# Reviewing a helical minibinder against a C-deglycosylation enzyme beta subunit

A methionine on a surface loop marks this site on the beta subunit of a C-deglycosylation enzyme from Bacillaceae. It shares the site with a phenylalanine, several tyrosines and a mixture of polar and charged residues.

Target sequence: MFEKYLISEKTFHNVEKKGEIIGYAVGLRIPYYRGITLSCINEINLTINGESVPCDDMTIVVETGSFPYSEISTVINNRWEMTEEAVVFVNAPGGLEDKEHTIEAFVSLRISYQPHPNTGADKKILKLGTTRKVDEEVMNNGRIN

The binder has 87 residues and meets the target with its second and third helices.

Starting binder sequence: GSSSAEEISALVAEYARLIRRARRAAAEGDAEELERILRQLRKILRRLLRKGASEEIMKSLFGLYWEVVDMLEEVEEEQEEEEEESQ

The predicted pose of the binder on its target:
């Protein structure tokens, strides 16, 4: 049910900083009906055109901040809210080509009152949107300077 | 007083009316109305969660919420294109 909404059809674009394309962004909609603390993200796996995105290249961006994926388990004061797209920024100098791409996403969330993780998986073919500038204030706390 | 089930039913009905308004607002290109509707939808979703609405109800309404978000983004993109073309 939630799975078909996981990958945002409206948030898929290259990201530029100071005139250089430094990577791309994929928007994810929480596969749950409540917000969660970021530390409750067990796993986010992203595959572009059949190739897995290395975890070390991912930064999770929410309204209240941006956090390297490798540190997400320690983020106890920031949330992925139920009506919020979390953005996965992928560090990839030069970004993606302006064409259609196959995107696969898998998300696993720890829900404290449930014995099993809440998961979602989605696959879409999306055209790359208009390149956007990095939001310097949201991303200042991460490693995507 | 109303029972919890009656309160949930009333909220779902209000939500449905807002979705119909959103479709009209999108057809008219009215981004401000879509933003107002989105704020109201979020309030109803929070209330439904507090009232213990079923997972099935929440999943269905959340799907509709994201459709309205997409409508707003489409209207905003069309307005940006019109501004660029008029320059």
């Amino acid at each position: 049910m939630f799975e078909k909404y996981l990958i945002s059809e409206k948030t898929f674009h290259n990201v530029e900083k100071k005139g250089e394309i430094i990577g791309y962004a994929v928007g994810l909609r929480i596969p749950y009906y409540r917000g969660i603390t970021l530390s409750c993200i067990n796993e986010i796996n992203l595959t572009i055109n059949g190739e897995s995105v290395p975890c070390d290249d991912m930064t999770i961006v929410v309204e209240t901040g941006s956090f390297p994926y490798s540190e997400i388990s320690t983020v106890i004061n920031n949330r992925w809210e139920m009506t919020e797209e979390a953005v996965v920024f992928v560090n990839a100098p030069g970004g993606l080509e302006d064409k259609e791409h196959t995107i696969e996403a898998f998300v696993s969330l720890r829900i404290s009152y449930q014995p099993h993780p809440n998961t979602g998986a989605d696959k879409k073919i999306l055209k790359l949107g208009t390149t956007r500038k990095v939001d310097e204030e949201v991303m200042n706390n991460g490693r995507i300077n | 007083g109303s029972s919890s089930a009656e309160e949930i039913s009333a909220l779902v009905a209000e939500y449905a009316r807002l979705i119909r308004r959103a479709r009209r607002a999108a057809a008219e290109g009215d981004a401000e109305e879509l933003e107002r509707i989105l704020r109201q939808l979020r309030k109803i979703l929070r209330r439904l969660l507090r009232k213990g609405a079923s997972e099935e109800i929440m999943k269905s309404l959340f799907g509709l919420y994201w459709e309205v978000v997409d409508m707003l983004e489409e209207v905003e993109e069309e307005q940006e294109e019109e501004e660029e073309e008029s320059q």

All structures and binding effects here are computed, and none is measured. Each design is made from the baseline, meaning the best design up to that point, and every replacement is in the binder.

## 1. M58R

M58, on helix 3, rests against target Y33. With M58R, predicted binding suffers, and the starting design remains the baseline. The variant cannot be placed reliably on the target, so its contacts are unknown. A charged side chain is probably a poor substitute for methionine's nonpolar contact with the ring.

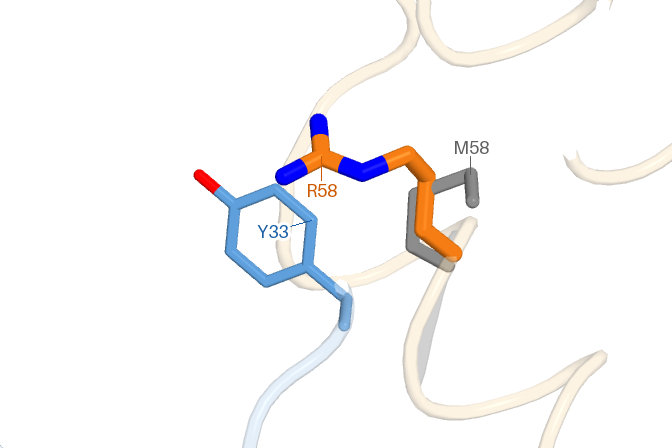
M58R overlaid on the earlier design's pose beside target Y33, with the old side chain gray, the new one orange and the target blue. Throughout, dashed lines are the polar contacts of just the one model drawn; the description keeps to bonds found in a majority of the models.

## 2. V69I

V69, on helix 3, only grazes target R29. The predicted effect of V69I is reduced target engagement, so valine stays. No dependable arrangement of the complex emerges. There may be little room for an extra carbon, though so light a contact does not explain the loss.

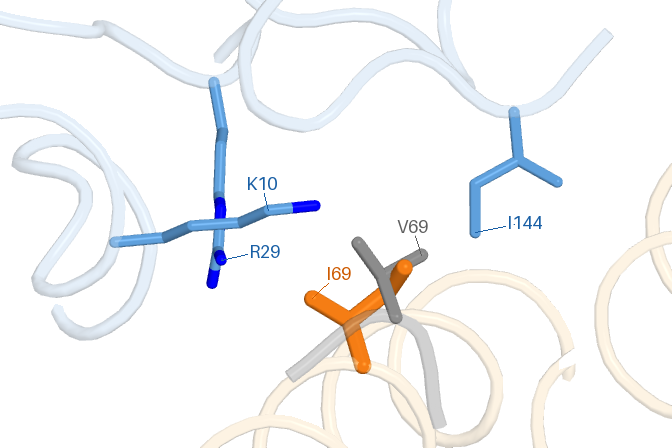
V69I with target K10, R29 and I144.

## 3. E55D

E55, early in helix 3, lies against target Y33. If the binder takes E55D, the complex is expected to form about as readily, and the baseline is unchanged. Aspartate keeps the contact and adds a hydrogen bond to target Y33. That bond may be worth little more than the bonds to water it replaces.

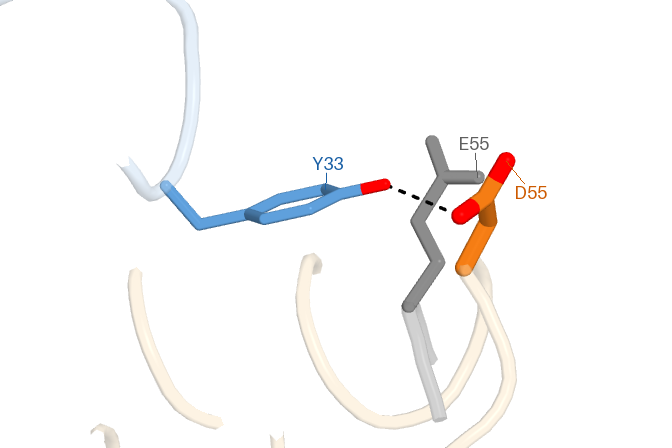
E55D beside target Y33.

## 4. E55S

E55S exchanges the same glutamate, next to target Y33, for a small neutral residue. Predicted binding is essentially unaffected, and E55 stays. The variant's placement is uncertain, but together with the aspartate result, this suggests that neither glutamate's length nor its charge is essential here.

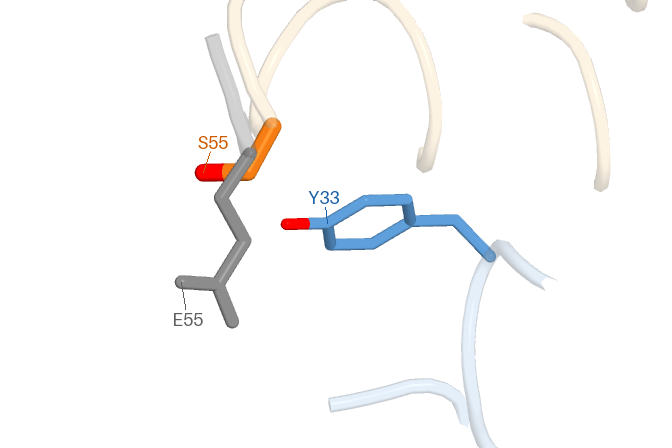
E55S beside target Y33.

## 5. R46Y/K59F

R46, on helix 2, just brushes target M82, while K59, on helix 3, lies against target F2. With R46Y/K59F, modelled engagement improves, and this design becomes the baseline.

Y46 now settles against target M82, and F59 reaches target M1, F2, Y32 and Y33. Aromatic rings plausibly suit these methionine and aromatic surfaces better than flexible, positively charged side chains do. Because the replacements arrive together, neither can be credited alone.

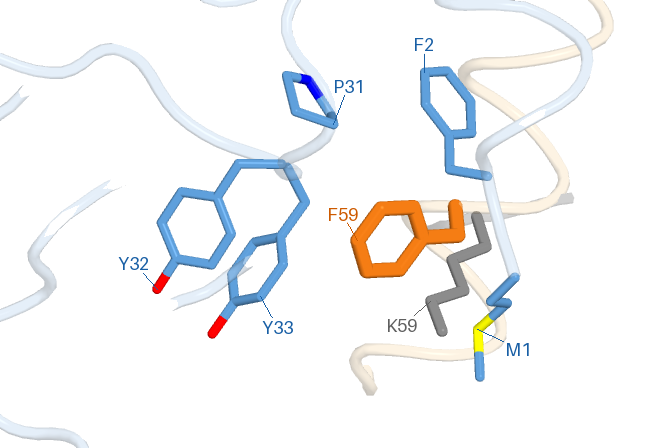
K59F with target M1, F2, P31, Y32 and Y33.

## 6. L45T

In this baseline, L45 on helix 2 contacts target M82. If the binder undergoes L45T, the complex is predicted to form less readily, so leucine is retained. The variant has no trustworthy pose. Threonine is shorter, more polar and less at home in a helix, and any of these properties could weaken the surface facing the methionine.

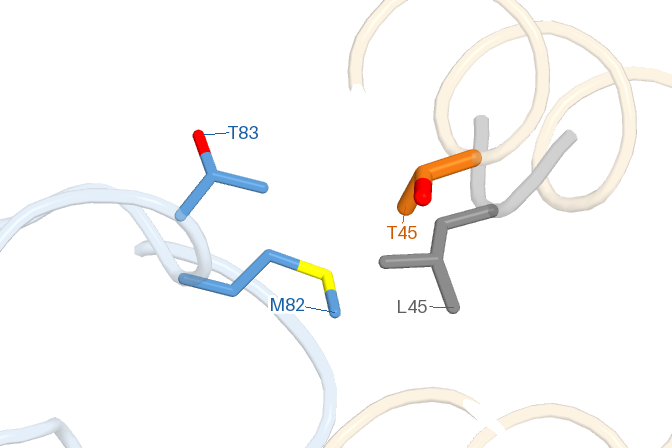
L45T near target M82 and T83.

## 7. W66D

W66, on helix 3, spreads across target F2, Y5, R29, T83, E84 and E85. With W66D, predicted binding suffers badly, and the baseline stands. The new contacts cannot be assigned with confidence. Aspartate presumably gives up most of the broad indole surface while bringing a negative charge toward target E84 and E85.

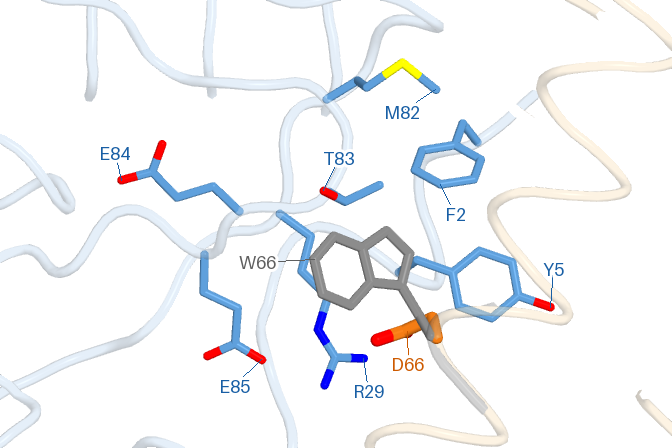
W66D overlaid on the earlier design's pose, with target F2, Y5, R29 and M82 through E85.

## 8. F62L

F62, on helix 3, sits among target F2, I30, Y32, M82 and T83. The computed effect of F62L is greatly improved engagement, making this the new baseline.

L62 touches only target F2 and M82. Around it, binder L49 and M58 gain contact with target M82, while binder L45 loses its close contact there. The smaller side chain may let the methionine settle more comfortably between the two helices. Touching more of the target does not necessarily make a residue a better fit.

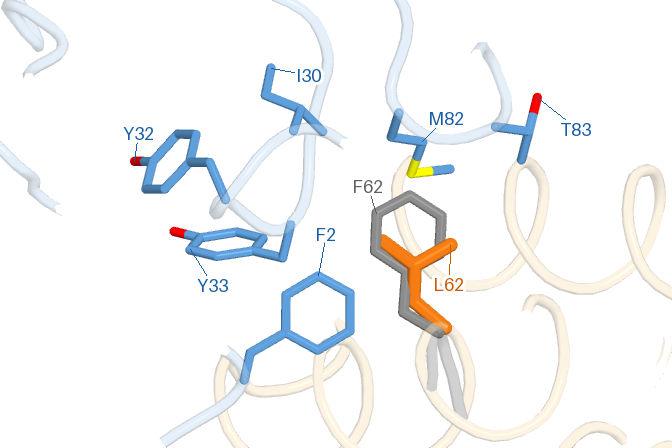
F62L with target F2, I30, Y32, Y33, M82 and T83.

## 9. L45R

L45 now only skims target M82 and T83. Given L45R, the complex is expected to form far less readily, and the replacement is dropped.

Arginine contacts target M82 and hydrogen-bonds to the backbone of target Y33. However, binder M58 and L62 lose target M82, and binder W66 loses target F2. The new bond appears to come at the expense of more valuable nonpolar packing.

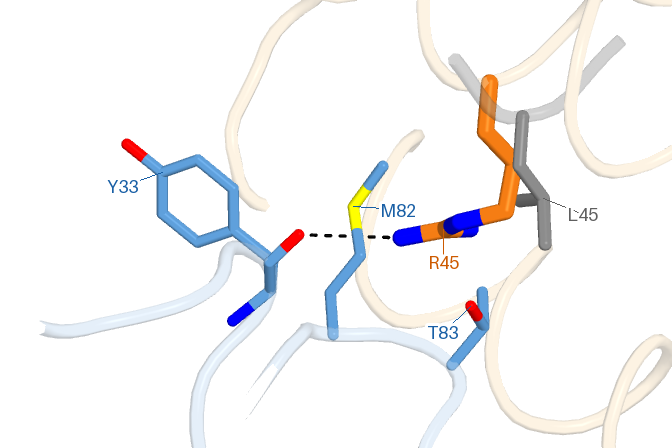
L45R with target Y33, M82 and T83.

## 10. V69P

V69 lies just within reach of target K10 and R29. With V69P, predicted binding suffers severely, so valine stays. Proline contacts target K10, but binder W66 parts from target F2, and binder E67 loses both its hydrogen bond and its packing with target Y5. Proline lacks the backbone hydrogen that a helix relies on, so it probably distorts this stretch of helix 3.

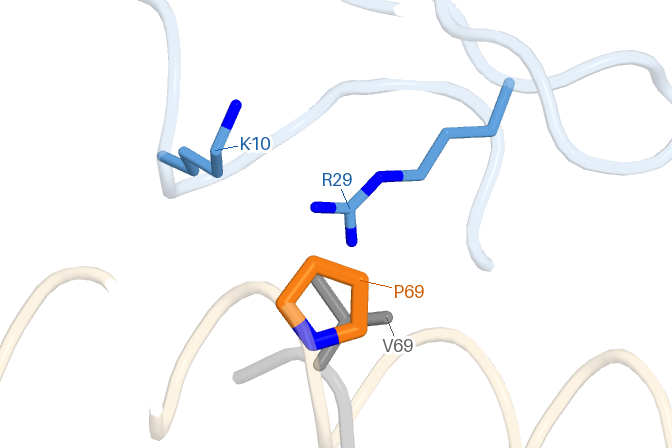
V69P near target K10 and R29.

## 11. L45R/V69T

This design changes two lightly engaged residues, L45 near target M82 and T83, and V69 near target K10 and R29. The modelled effect of L45R/V69T is sharply reduced engagement, and neither replacement is kept. The complex is too uncertain for its contacts to be read. L45R is very costly alone and could account for the result, leaving the effect of V69T unresolved.

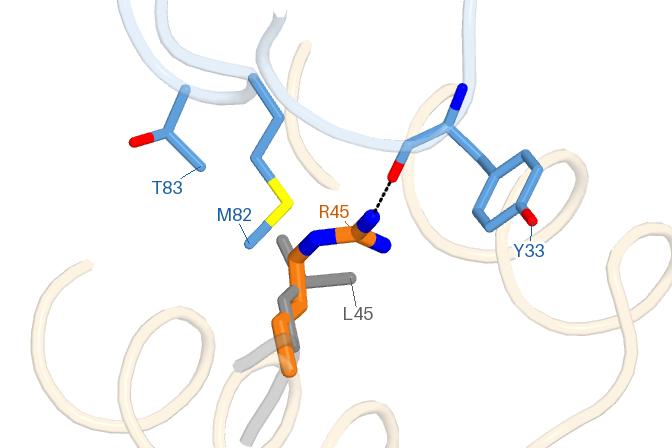
L45R from the paired replacement, with target Y33, M82 and T83.

## 12. F59L

F59 nestles against target F2, Y32 and Y33. If the binder takes F59L, the complex is predicted to form about as readily, and F59 remains in the baseline. Leucine keeps target F2 and Y33 but misses Y32, and binder D70 is no longer near the like charge of target E9. A nonpolar side chain seems sufficient here, even without a ring.

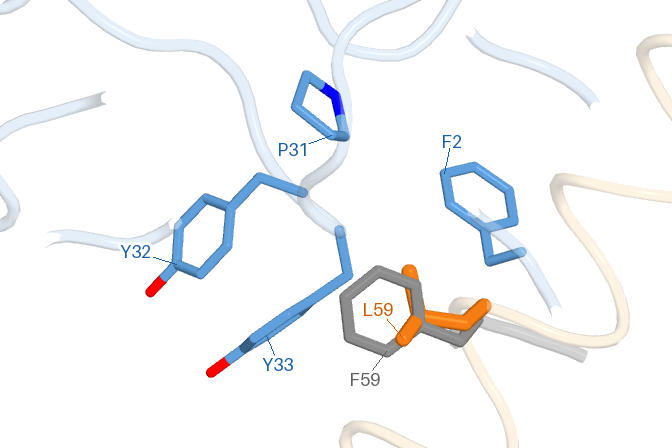
F59L with target F2, P31, Y32 and Y33.

## 13. Y46A

Y46 leans on target M82. When Y46A trims it to a methyl group, predicted binding suffers, so tyrosine stays. Alanine makes no lasting target contact, binder L49 loses target M82, and binder E67 loses its packing against target Y5. The ring probably helps enclose the methionine, although this does not reveal its share of the earlier gain from R46Y/K59F.

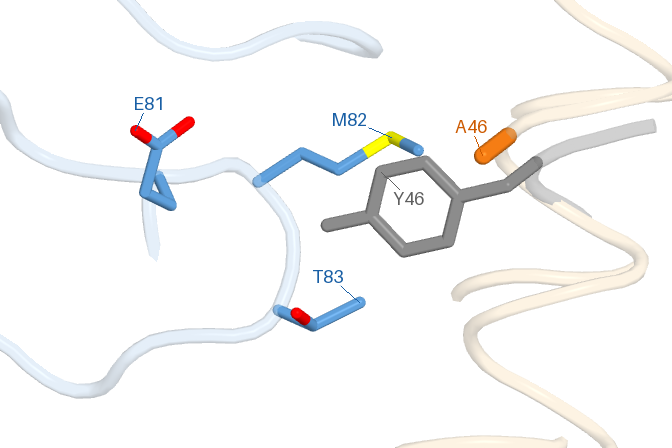
Y46A near target E81, M82 and T83.

## 14. E67K

E67, on helix 3, touches target Y5 and hydrogen-bonds to it. E67K reduces predicted engagement and is not carried forward. Lysine finds no consistent partner on the target. The likely cost is the loss of a carboxylate that can accept a hydrogen bond from the tyrosine hydroxyl, which a charged lysine cannot do.

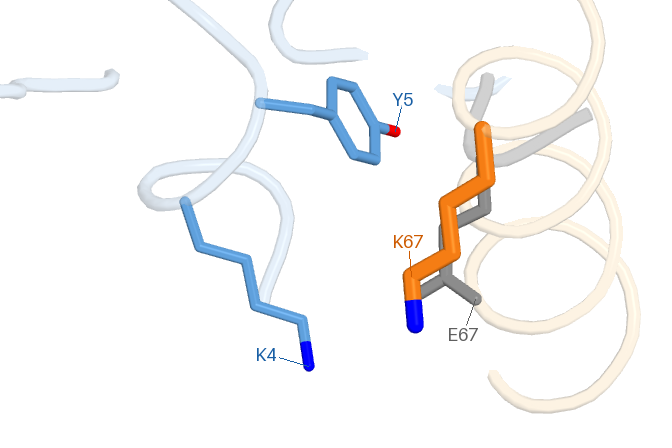
E67K near target K4 and Y5.

## 15. E73K

E73, farther along helix 3, lies against target K10, and in the starting design it also sits near the negative charge of target E85. With E73K, the complex is expected to form more readily, and this design becomes the baseline.

K73 still touches target K10, and adds a hydrogen bond to target T11 and a salt bridge to target E85. Elsewhere, binder Y65 gains a hydrogen bond to the backbone of target T83, binder E77 pairs with target K10, and binder D70 is no longer close to target E9. Exchanging an acid for a partner to target E85 plausibly outweighs lysine's proximity to the positive target R29.

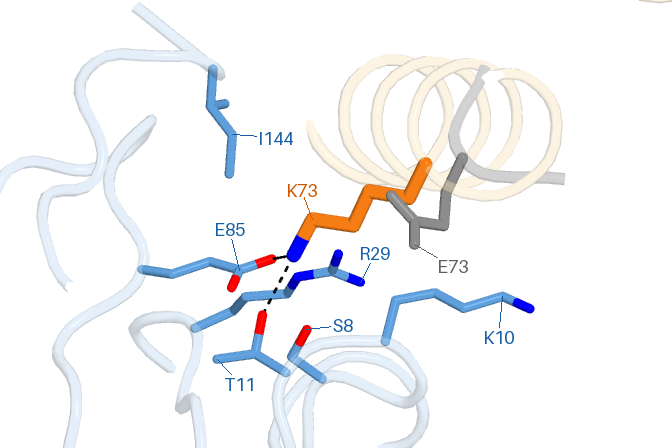
E73K with target S8, K10, T11, R29 and E85.

## 16. K73R

K73R keeps the charge of the lysine that engages target K10, T11 and E85. Predicted binding is largely unaffected, so K73 stays. Arginine preserves those contacts, remains near target R29 and adds a hydrogen bond to target S8. The two basic residues appear to do the same job, with little benefit from the added bond.

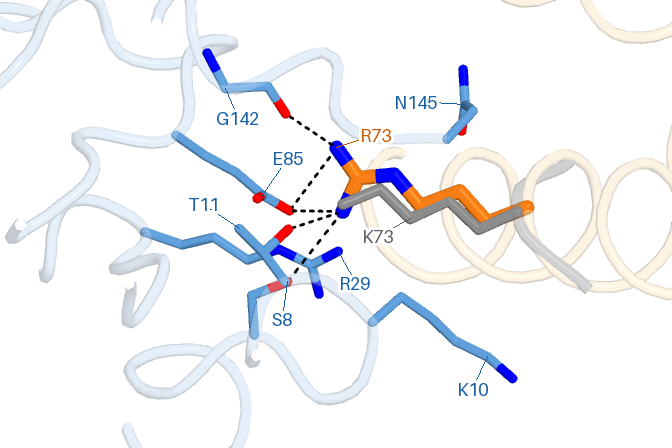
K73R with target S8, K10, T11, R29 and E85.

## 17. W66F

W66 still spans target F2, Y5, R29 and T83 through E85. The computed effect of W66F is greatly reduced engagement, and tryptophan is retained.

Phenylalanine reaches only target R29 and T83. Binder Y65 also loses its hydrogen bond to the target backbone, and binder E67 separates from target Y5. Taken with W66D, this suggests that the site needs the full breadth of the indole, which may also hold neighbouring contacts in place.

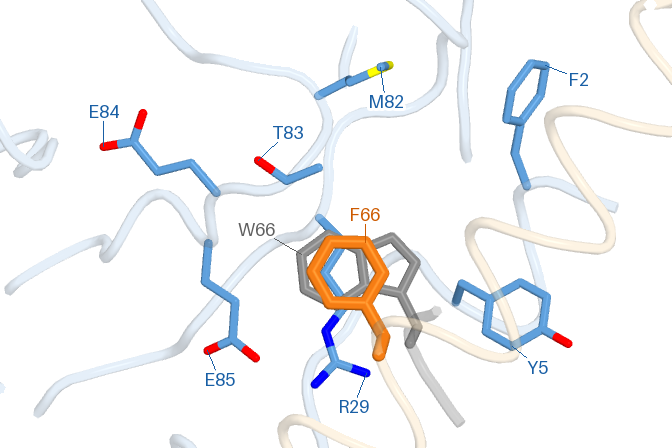
W66F with target F2, Y5, R29 and M82 through E85.

## 18. L72Y

L72, on helix 3, has no persistent contact with the target. If the binder undergoes L72Y, the complex is predicted to form about as readily, and the baseline stands. Tyrosine finds no stable contact either, so this position probably lies outside the working interface.

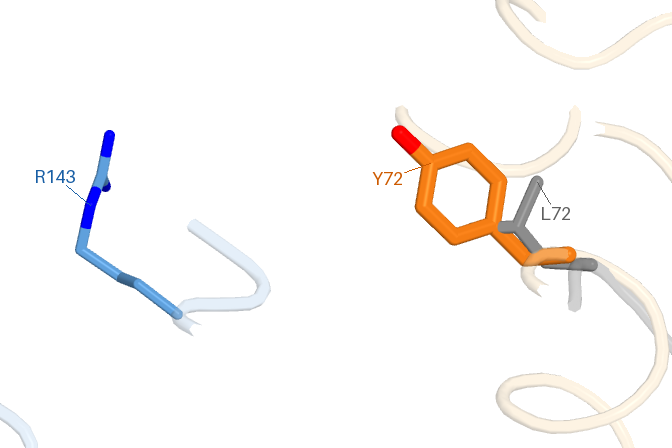
L72Y with target R143.

## 19. K73Y

K73Y puts a neutral ring in place of the lysine that touches target K10, bonds to T11 and pairs with E85. Predicted binding is about the same, and K73 is kept.

Tyrosine lies against target K10 and E85 and hydrogen-bonds to the latter. The salt bridge and the bond to target T11 are gone, but so are the like-charge encounters of position 73 with target R29 and of binder D70 with target E85. A positive charge therefore seems optional, provided the side chain complements target E85.

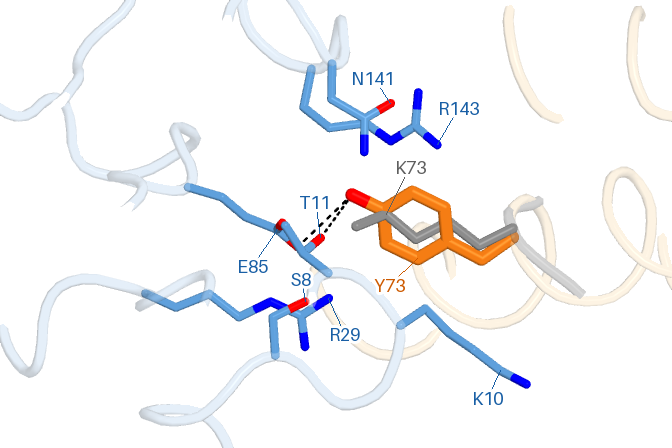
K73Y with target S8, K10, T11, R29 and E85.

## The resulting design and what the target favors

The best design overall is design 15, which carries R46Y/K59F/F62L/E73K. Its predicted binding is far better than that of the starting design, and its interface is modelled with confidence.

Final binder sequence: GSSSAEEISALVAEYARLIRRARRAAAEGDAEELERILRQLRKILYRLLRKGASEEIMFSLLGLYWEVVDMLKEVEEEQEEEEEESQ

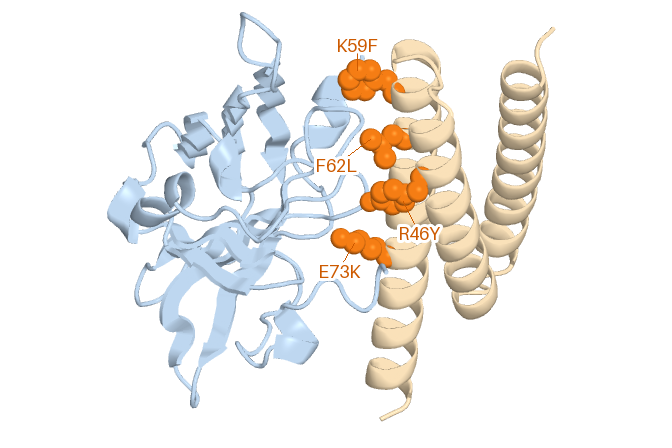
The whole final complex, with the target pale blue, the binder pale orange and the side chains that differ from the start as orange spheres.

The predictions favor a nonpolar enclosure for target M82, built from binder Y46, L49, M58 and L62, with leucine much preferred to phenylalanine at 62. Binder position 59 faces target F2 and Y33 and accepts phenylalanine or leucine. At binder position 66 they strongly favor tryptophan, with E67 beside it to hydrogen-bond to target Y5.

At the polar end of the site, the predictions favor a partner for target E85 at binder position 73, where lysine, arginine and tyrosine fare alike. Binder D70 pairs with target R29, and binder E74 and E77 with target K10, though these salt bridges are untested by replacement. Binder positions 55 and 72 tolerate the changes tried.

The predictions disfavor arginine at binder positions 45 and 58, a smaller residue at 66, alanine at 46, lysine at 67 and glutamate at 73. They also favor keeping L45 and V69: both touch the target only lightly in the end, yet every replacement tried at either position lowers predicted binding.